Student: The target is a Peptidase C39-like domain-containing protein from Streptococcus.

Target sequence: MDATGCVPTTLAMVISGITGTEVLPTTVADYLYIHTNEFNKDGFGTSSRGIVRAAQHWDLTTETLFTASAVKEVLSQGHHVLGAVGTSIFAHYPVTHELVLKGYDNGKTYVRDPYNAANNGWYLVDYLFGVKSVDPTDNTEGSPFIAIKG

Starting minibinder: NLALIERNSRRFRRLLRSWRRNFKILKEAYERAMRTGSKEDKEAFNSRFIRFFDVNNQLVQLFPFVEKELAKDFLAEASKVLDEVKAMYKAIN

Modelled complex:
Amino acid sequence: MDATGCVPTTLAMVISGITGTEVLPTTVADYLYIHTNEFNKDGFGTSSRGIVRAAQHWDLTTETLFTASAVKEVLSQGHHVLGAVGTSIFAHYPVTHELVLKGYDNGKTYVRDPYNAANNGWYLVDYLFGVKSVDPTDNTEGSPFIAIKG
Amino acid sequence: NLALIERNSRRFRRLLRSWRRNFKILKEAYERAMRTGSKEDKEAFNSRFIRFFDVNNQLVQLFPFVEKELAKDFLAEASKVLDEVKAMYKAIN
């Protein structure tokens, strides 16, 4: 369940923050389920392609991020990033976990963990990218780190 | 294939020794950074934090392909180590 609920929750947080209008995780999940094949396929969450399609539905643009430097750049520009991580201080194998990244200060970004607020705080971008998910579902765009732009 | 599992298990044991060594080095960097409070020592800790996870990730990628008992022992040890690493990171950053 947590893996299947992570992306709708993080994406709803980002969309609501950008648009200023409350968008519920269930609304995001319903879109992905009804209009894509990218949600809860075989019980395993939402693909990075699903993130891109859902963002487009709310008229937001995305950028797939293939390097830690690219992540730092978009964060320094004030954009949100959704990042899926594997084994790390946020998740233990075999679970992967979706995080919301916003803000940038000297190599660090503010992480919001939708399921464990005690993990919220400033983390090294190089660390977060280094523990990125290798799960095929999280990598359908080629990287599990996706910028959401307004 | 028992031969492949044995080969992977031999590599895994080498990585596990490196992982334990990297954890020890990380703890030493943590203790120094906590003692001095200096920017340089905090940066040294952060560099070692990243290096620790480089080794940790290699173990995670390999552990499904090794002897079951070895994998089980790693997962139990790693759970405790990662909790400690998280606490050290939060104290420095």

Tutor: Every structure, and every gain, loss or lack of change, is a computed estimate rather than a measurement.

Student: What does V60S, in the binder's second helix, do?

Tutor: It gives a better predicted binder, which becomes the working design. The starting design has no reliable placement on the target, whereas this one settles with Ser60 just grazing target Thr87 and Tyr93. A small polar side chain may fit more easily there than branched valine.

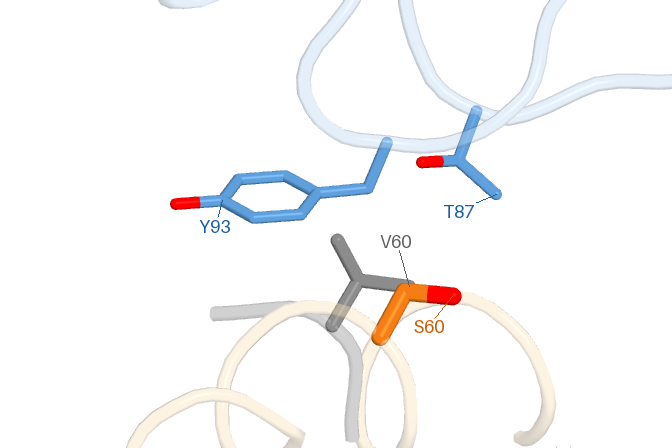
V60S beside target Thr87 and Tyr93, with the old side chain gray, the new one orange and target residues blue. Each close-up shows one of several predicted models, with close polar atoms joined by dashes; the description keeps to bonds found in a majority of the models.

Student: And F53V, in the same helix?

Tutor: That is a far poorer predicted binder. The binder's Phe53 rests against target Ser88, Ile89, Tyr127 and Val131, and with valine no dependable complex emerges.

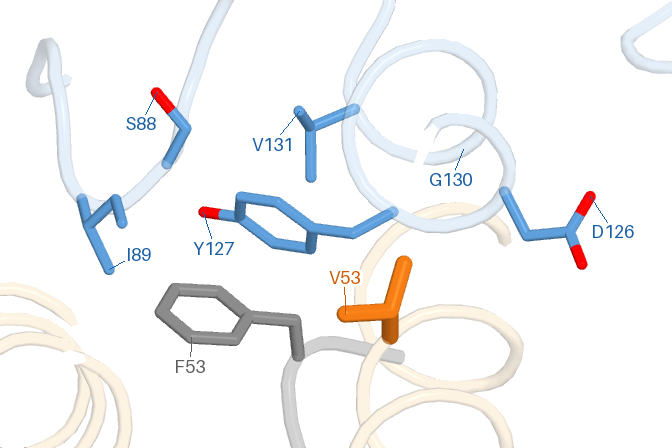
F53V with target Ser88, Ile89, Tyr127 and Val131.

Student: What about F53L?

Tutor: Again the predicted binder is far poorer, so Phe53 stays. Leucine also leaves the placement uncertain, suggesting that being hydrophobic is not enough here.

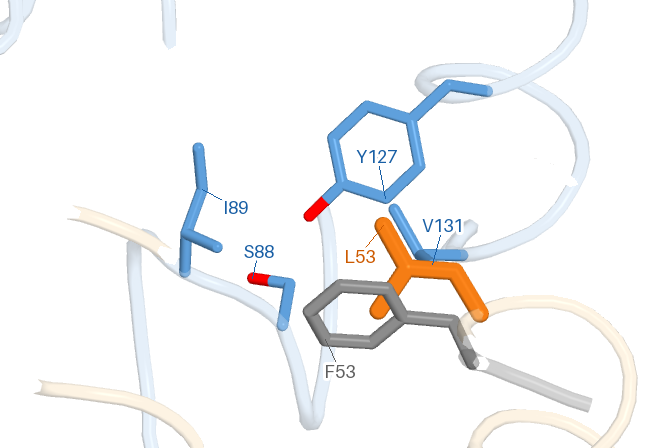
F53L among target Ser88, Ile89, Tyr127 and Val131.

Student: How does S60N fare?

Tutor: It makes a poorer predicted binder and is dropped. Serine's light touch on target Thr87 and Tyr93 gives way to uncertain docking. Asparagine is polar too, so serine's small size probably matters.

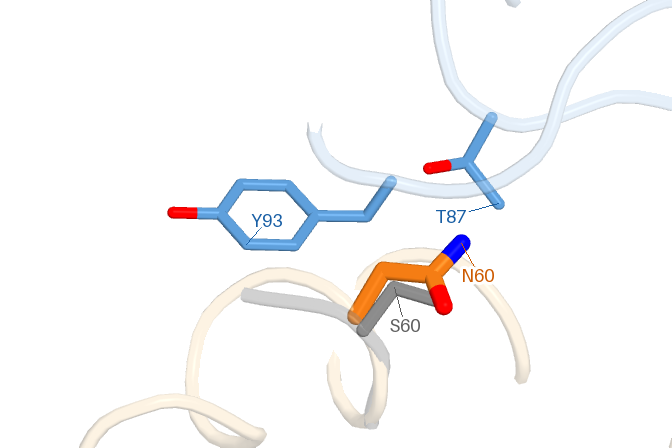
S60N laid onto the earlier pose, near target Thr87 and Tyr93.

Student: What happens with F63L, further along the second helix?

Tutor: We get a better predicted binder and keep it. Leucine lies against target Tyr93 as phenylalanine did, and Leu75 from the binder's third helix now joins it. The smaller side chain may let both helices gather around that ring.

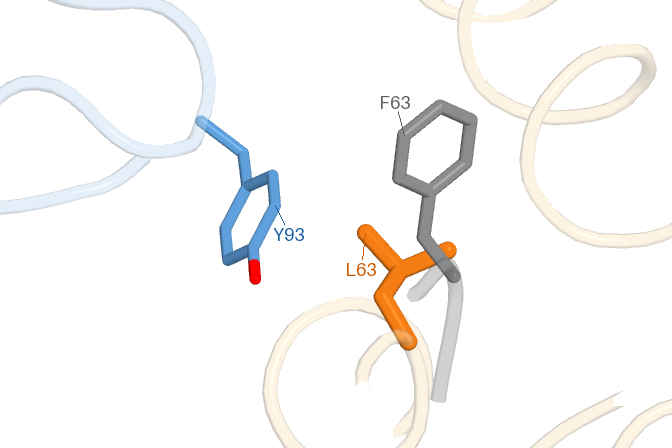
F63L beside target Tyr93.

Student: And N57Q?

Tutor: The result is a poorer predicted binder, so Asn57 stays. It skims target Thr87, Gly130 and Val131. The longer glutamine also brushes target Lys132, and binder Ser60 gains a hydrogen bond to Thr87. These contacts do not explain the decline.

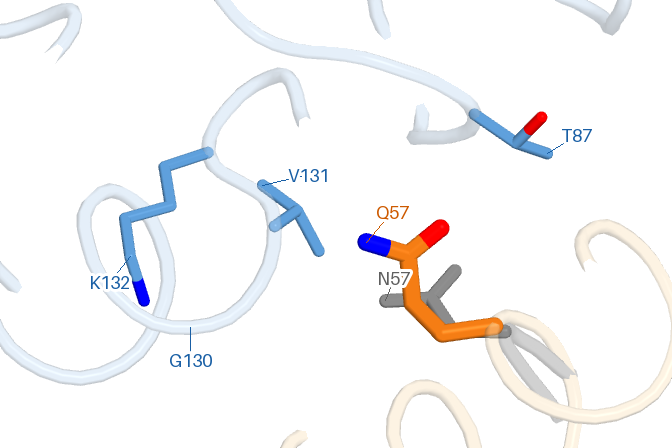
N57Q with target Thr87, Gly130, Val131 and Lys132.

Student: The next step combines N46D/S60V/L63Y/S79K. How does it do?

Tutor: It is a far poorer predicted binder, and none of it is kept. Asp46 retains asparagine's contact with target Leu124 and adds a salt bridge to Lys108. Val60 presses on target Thr87, Tyr63 stays on Tyr93, and Lys79, like serine, hardly reaches His92. Binder Ile50 gains target Leu124, while Phe53 loses Ser88. Undoing the helpful serine may contribute, but no single mutation can be blamed.

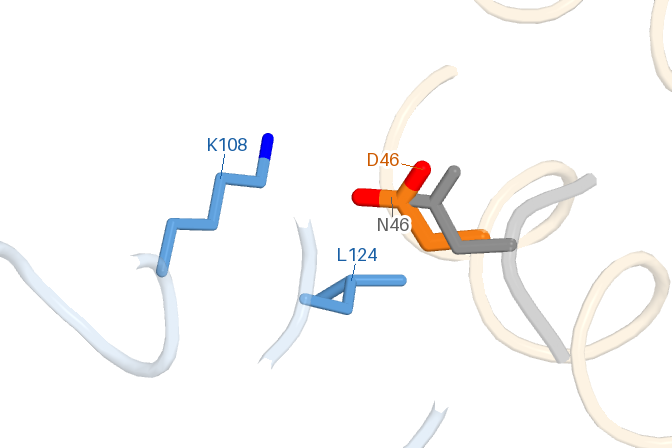
N46D beside target Lys108 and Leu124.

Student: What does Q61W change?

Tutor: Predicted binding is about the same, and Gln61 remains. Both side chains only graze target Val134, so the large ring seems to find little extra surface to cover.

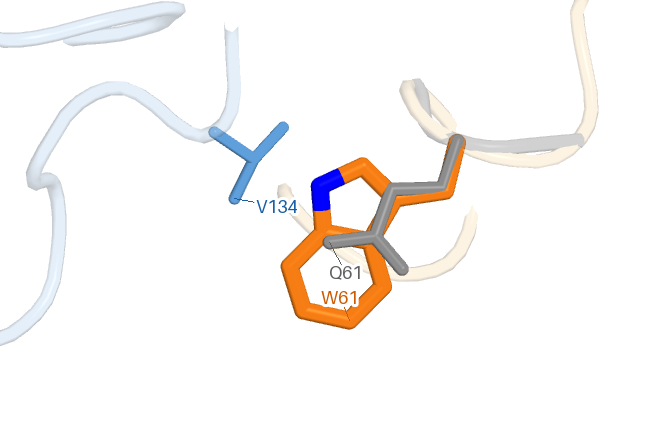
Q61W near target Val134.

Student: And N46F?

Tutor: A far poorer predicted binder results, and it is set aside. Binder Asn46 sits against target Leu124, but with phenylalanine the complex cannot be placed reliably. The ring may be too bulky, despite having a hydrophobic neighbour.

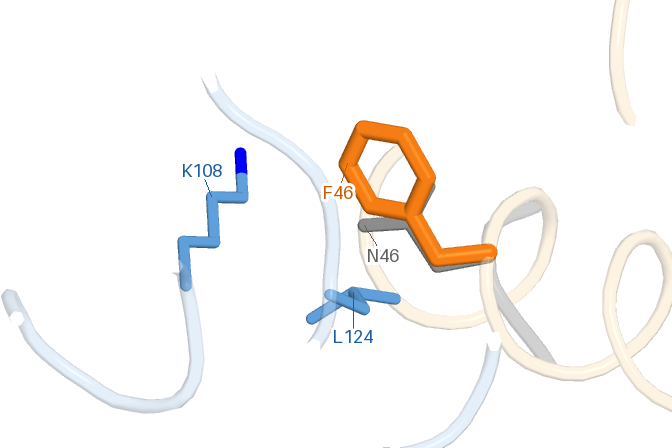
N46F with target Lys108 and Leu124.

Student: What comes of F53G?

Tutor: This is a far better predicted binder and the new working design. Glycine gives up the ring's packing and only skims target Tyr127, Gly130 and Val131. However, binder Phe49 and Ile50 now meet target Leu124, and Asn56 hydrogen-bonds to the backbone of target Thr87. Removing the side chain may let the helix seat more closely. Valine and leucine might obstruct that seating without replacing the ring's contacts.

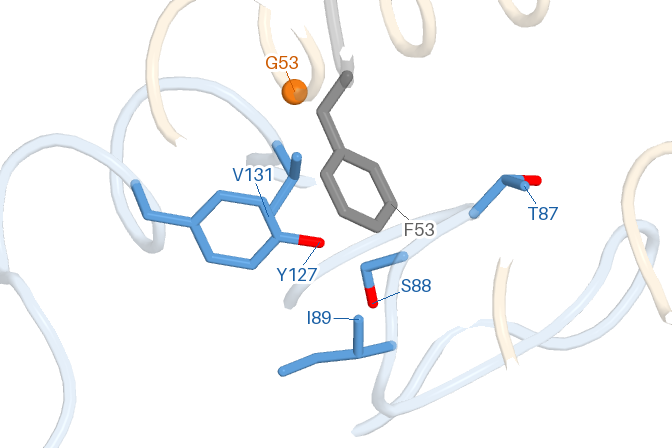
F53G with target Thr87, Ser88, Ile89, Tyr127 and Val131.

Student: How about N56T/N57Q/F65K/S79P?

Tutor: Together they make a better predicted binder, and all are carried forward. Thr56 trades the backbone hydrogen bond for packing against target Thr87. Gln57 lies on target Val131 and bonds to the Lys132 backbone, as Asn57 does by now. Position 65 has no lasting target contact either way. Pro79, in the third helix, rests on target His92, which serine scarcely reached. That may help, but the credit cannot be divided, and N57Q alone was unfavorable earlier.

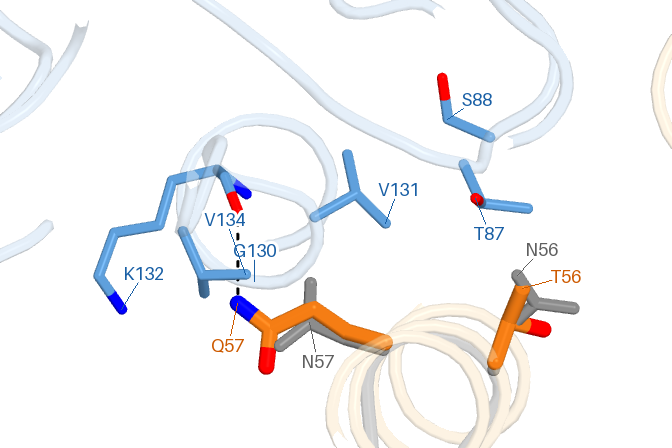
N56T/N57Q with target Thr87, Val131 and Lys132.

Student: What does Q57V do, then?

Tutor: It is a comparable predicted binder, so Gln57 stays. Valine keeps the packing on target Val131 but cannot make the hydrogen bond to Lys132, which suggests that bond is dispensable.

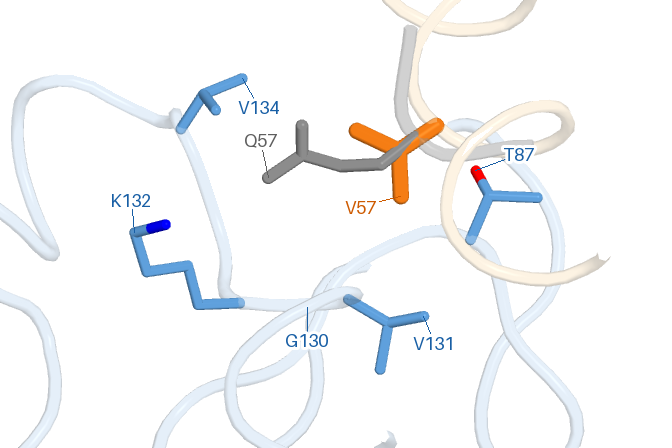
Q57V near target Val131 and Lys132.

Student: And Y89W, in the third helix?

Tutor: That mutation gives a far poorer predicted binder and is discarded. Binder Tyr89 lies against target Tyr123 and Leu124 and hydrogen-bonds to the backbone of Trp122 and Leu124. With tryptophan the binder shifts, and the new ring meets target Phe44. Binder Phe49 loses Ile89 and Leu124, and Gln57 loses Val131. A larger ring without the hydroxyl apparently cannot fill tyrosine's place.

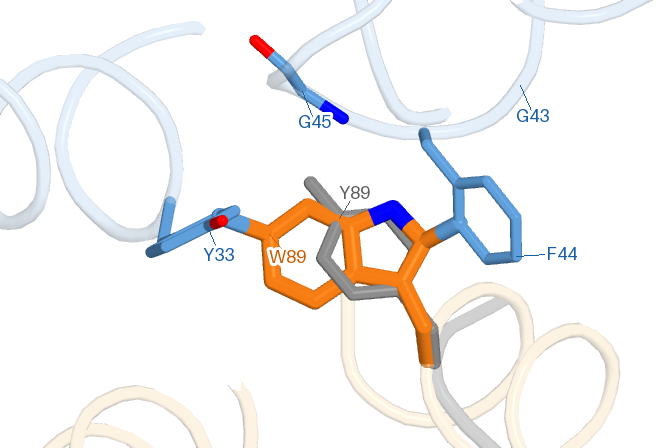
Y89W with the old binder laid onto the new pose, near target Tyr33, Gly43, Phe44 and Gly45.

Student: What about W19Y/T56R/L63Y/P79S?

Tutor: This step yields a far poorer predicted binder, so the working design stands. Position 19, in the first helix, makes no steady target contact before or after. Arg56 and Tyr63 keep the contacts with target Thr87 and Tyr93, but Ser79 loosens the one with His92, and binder Val85 loses Ile89. Gln57 gains a bond to the backbone of target Val131. Lost packing may outweigh that gain, though the mutations are not separated.

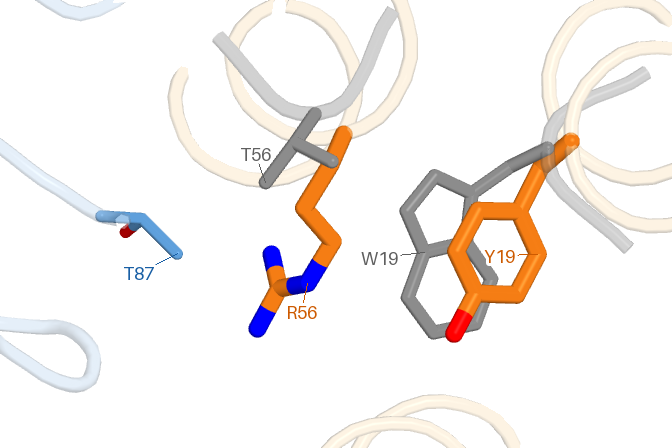
T56R/W19Y, with target Thr87 drawn.

Student: How does K90N turn out?

Tutor: As a predicted binder it is essentially unchanged, and Lys90 is retained. Lysine hydrogen-bonds to the backbone of target Ala118, while asparagine merely brushes Tyr123. That bond appears to add little.

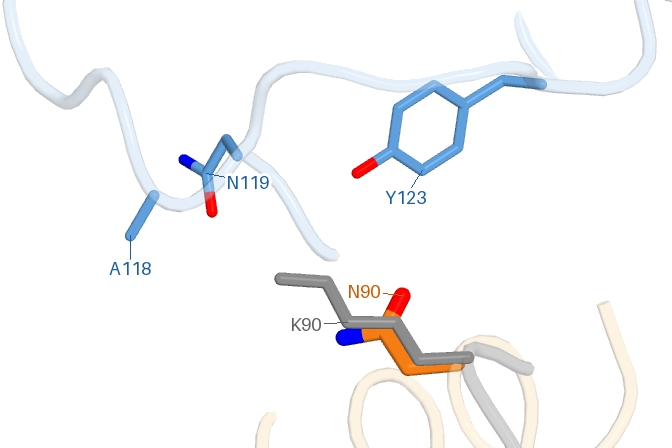
K90N with target Ala118, Asn119 and Tyr123.

Student: And Y89R?

Tutor: The predicted binder is far poorer, so Tyr89 stays. Its packing and hydrogen bonds along the target's Trp122 to Leu124 strand give way to no reliable placement at all. Arginine can donate hydrogen bonds, but its flexible, charged side chain probably cannot mimic a hydroxyl held on a rigid ring.

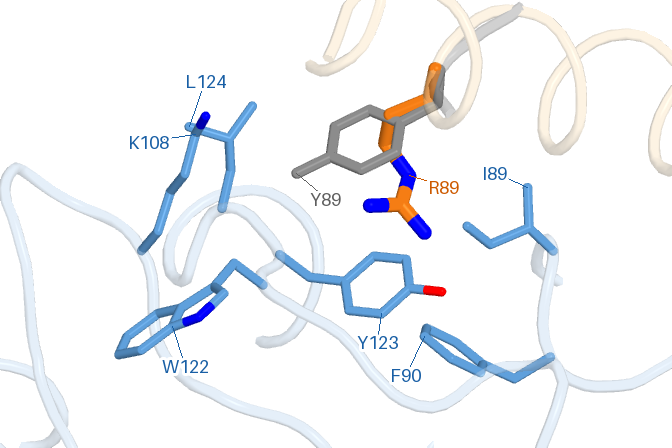
Y89R laid onto the earlier pose, near target Trp122, Tyr123 and Leu124.

Student: Which design comes out best overall?

Tutor: The one carrying F53G/N56T/N57Q/V60S/F63L/F65K/S79P. It is a far better predicted binder than the start, with a confidently modelled interface.

Final sequence: NLALIERNSRRFRRLLRSWRRNFKILKEAYERAMRTGSKEDKEAFNSRFIRFGDVTQQLSQLLPKVEKELAKDFLAEAPKVLDEVKAMYKAIN

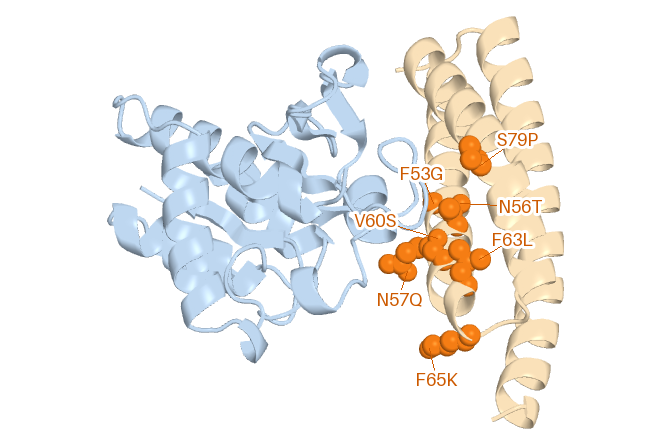
The final complex, with the target pale blue, the binder pale orange and side chains that differ from the start as orange spheres.

Student: So what does this target want from a binder?

Tutor: The predictions favor a close fit along the binder's second and third helices. Tyrosine at 89 supplies both packing and backbone hydrogen bonds on the target's strand. Hydrophobic Phe49, Ile50 and Val85 together cover target Ile89, Leu124 and Tyr127. Leucines at 63 and 75 meet target Tyr93, while Pro79 and Leu82 meet His92.

They also favor small residues in particular places: glycine at 53, and serine at 60, which ends up hydrogen-bonded to target Thr87 alongside the packing of binder Thr56. Positions 57, 61 and 90 each tolerate a substitution.

The changes they disfavor are valine or leucine at 53, valine or asparagine at 60, phenylalanine at 46, and tryptophan or arginine at 89. Extra contacts alone do not ensure better predicted binding, and making room for neighbouring residues can matter more.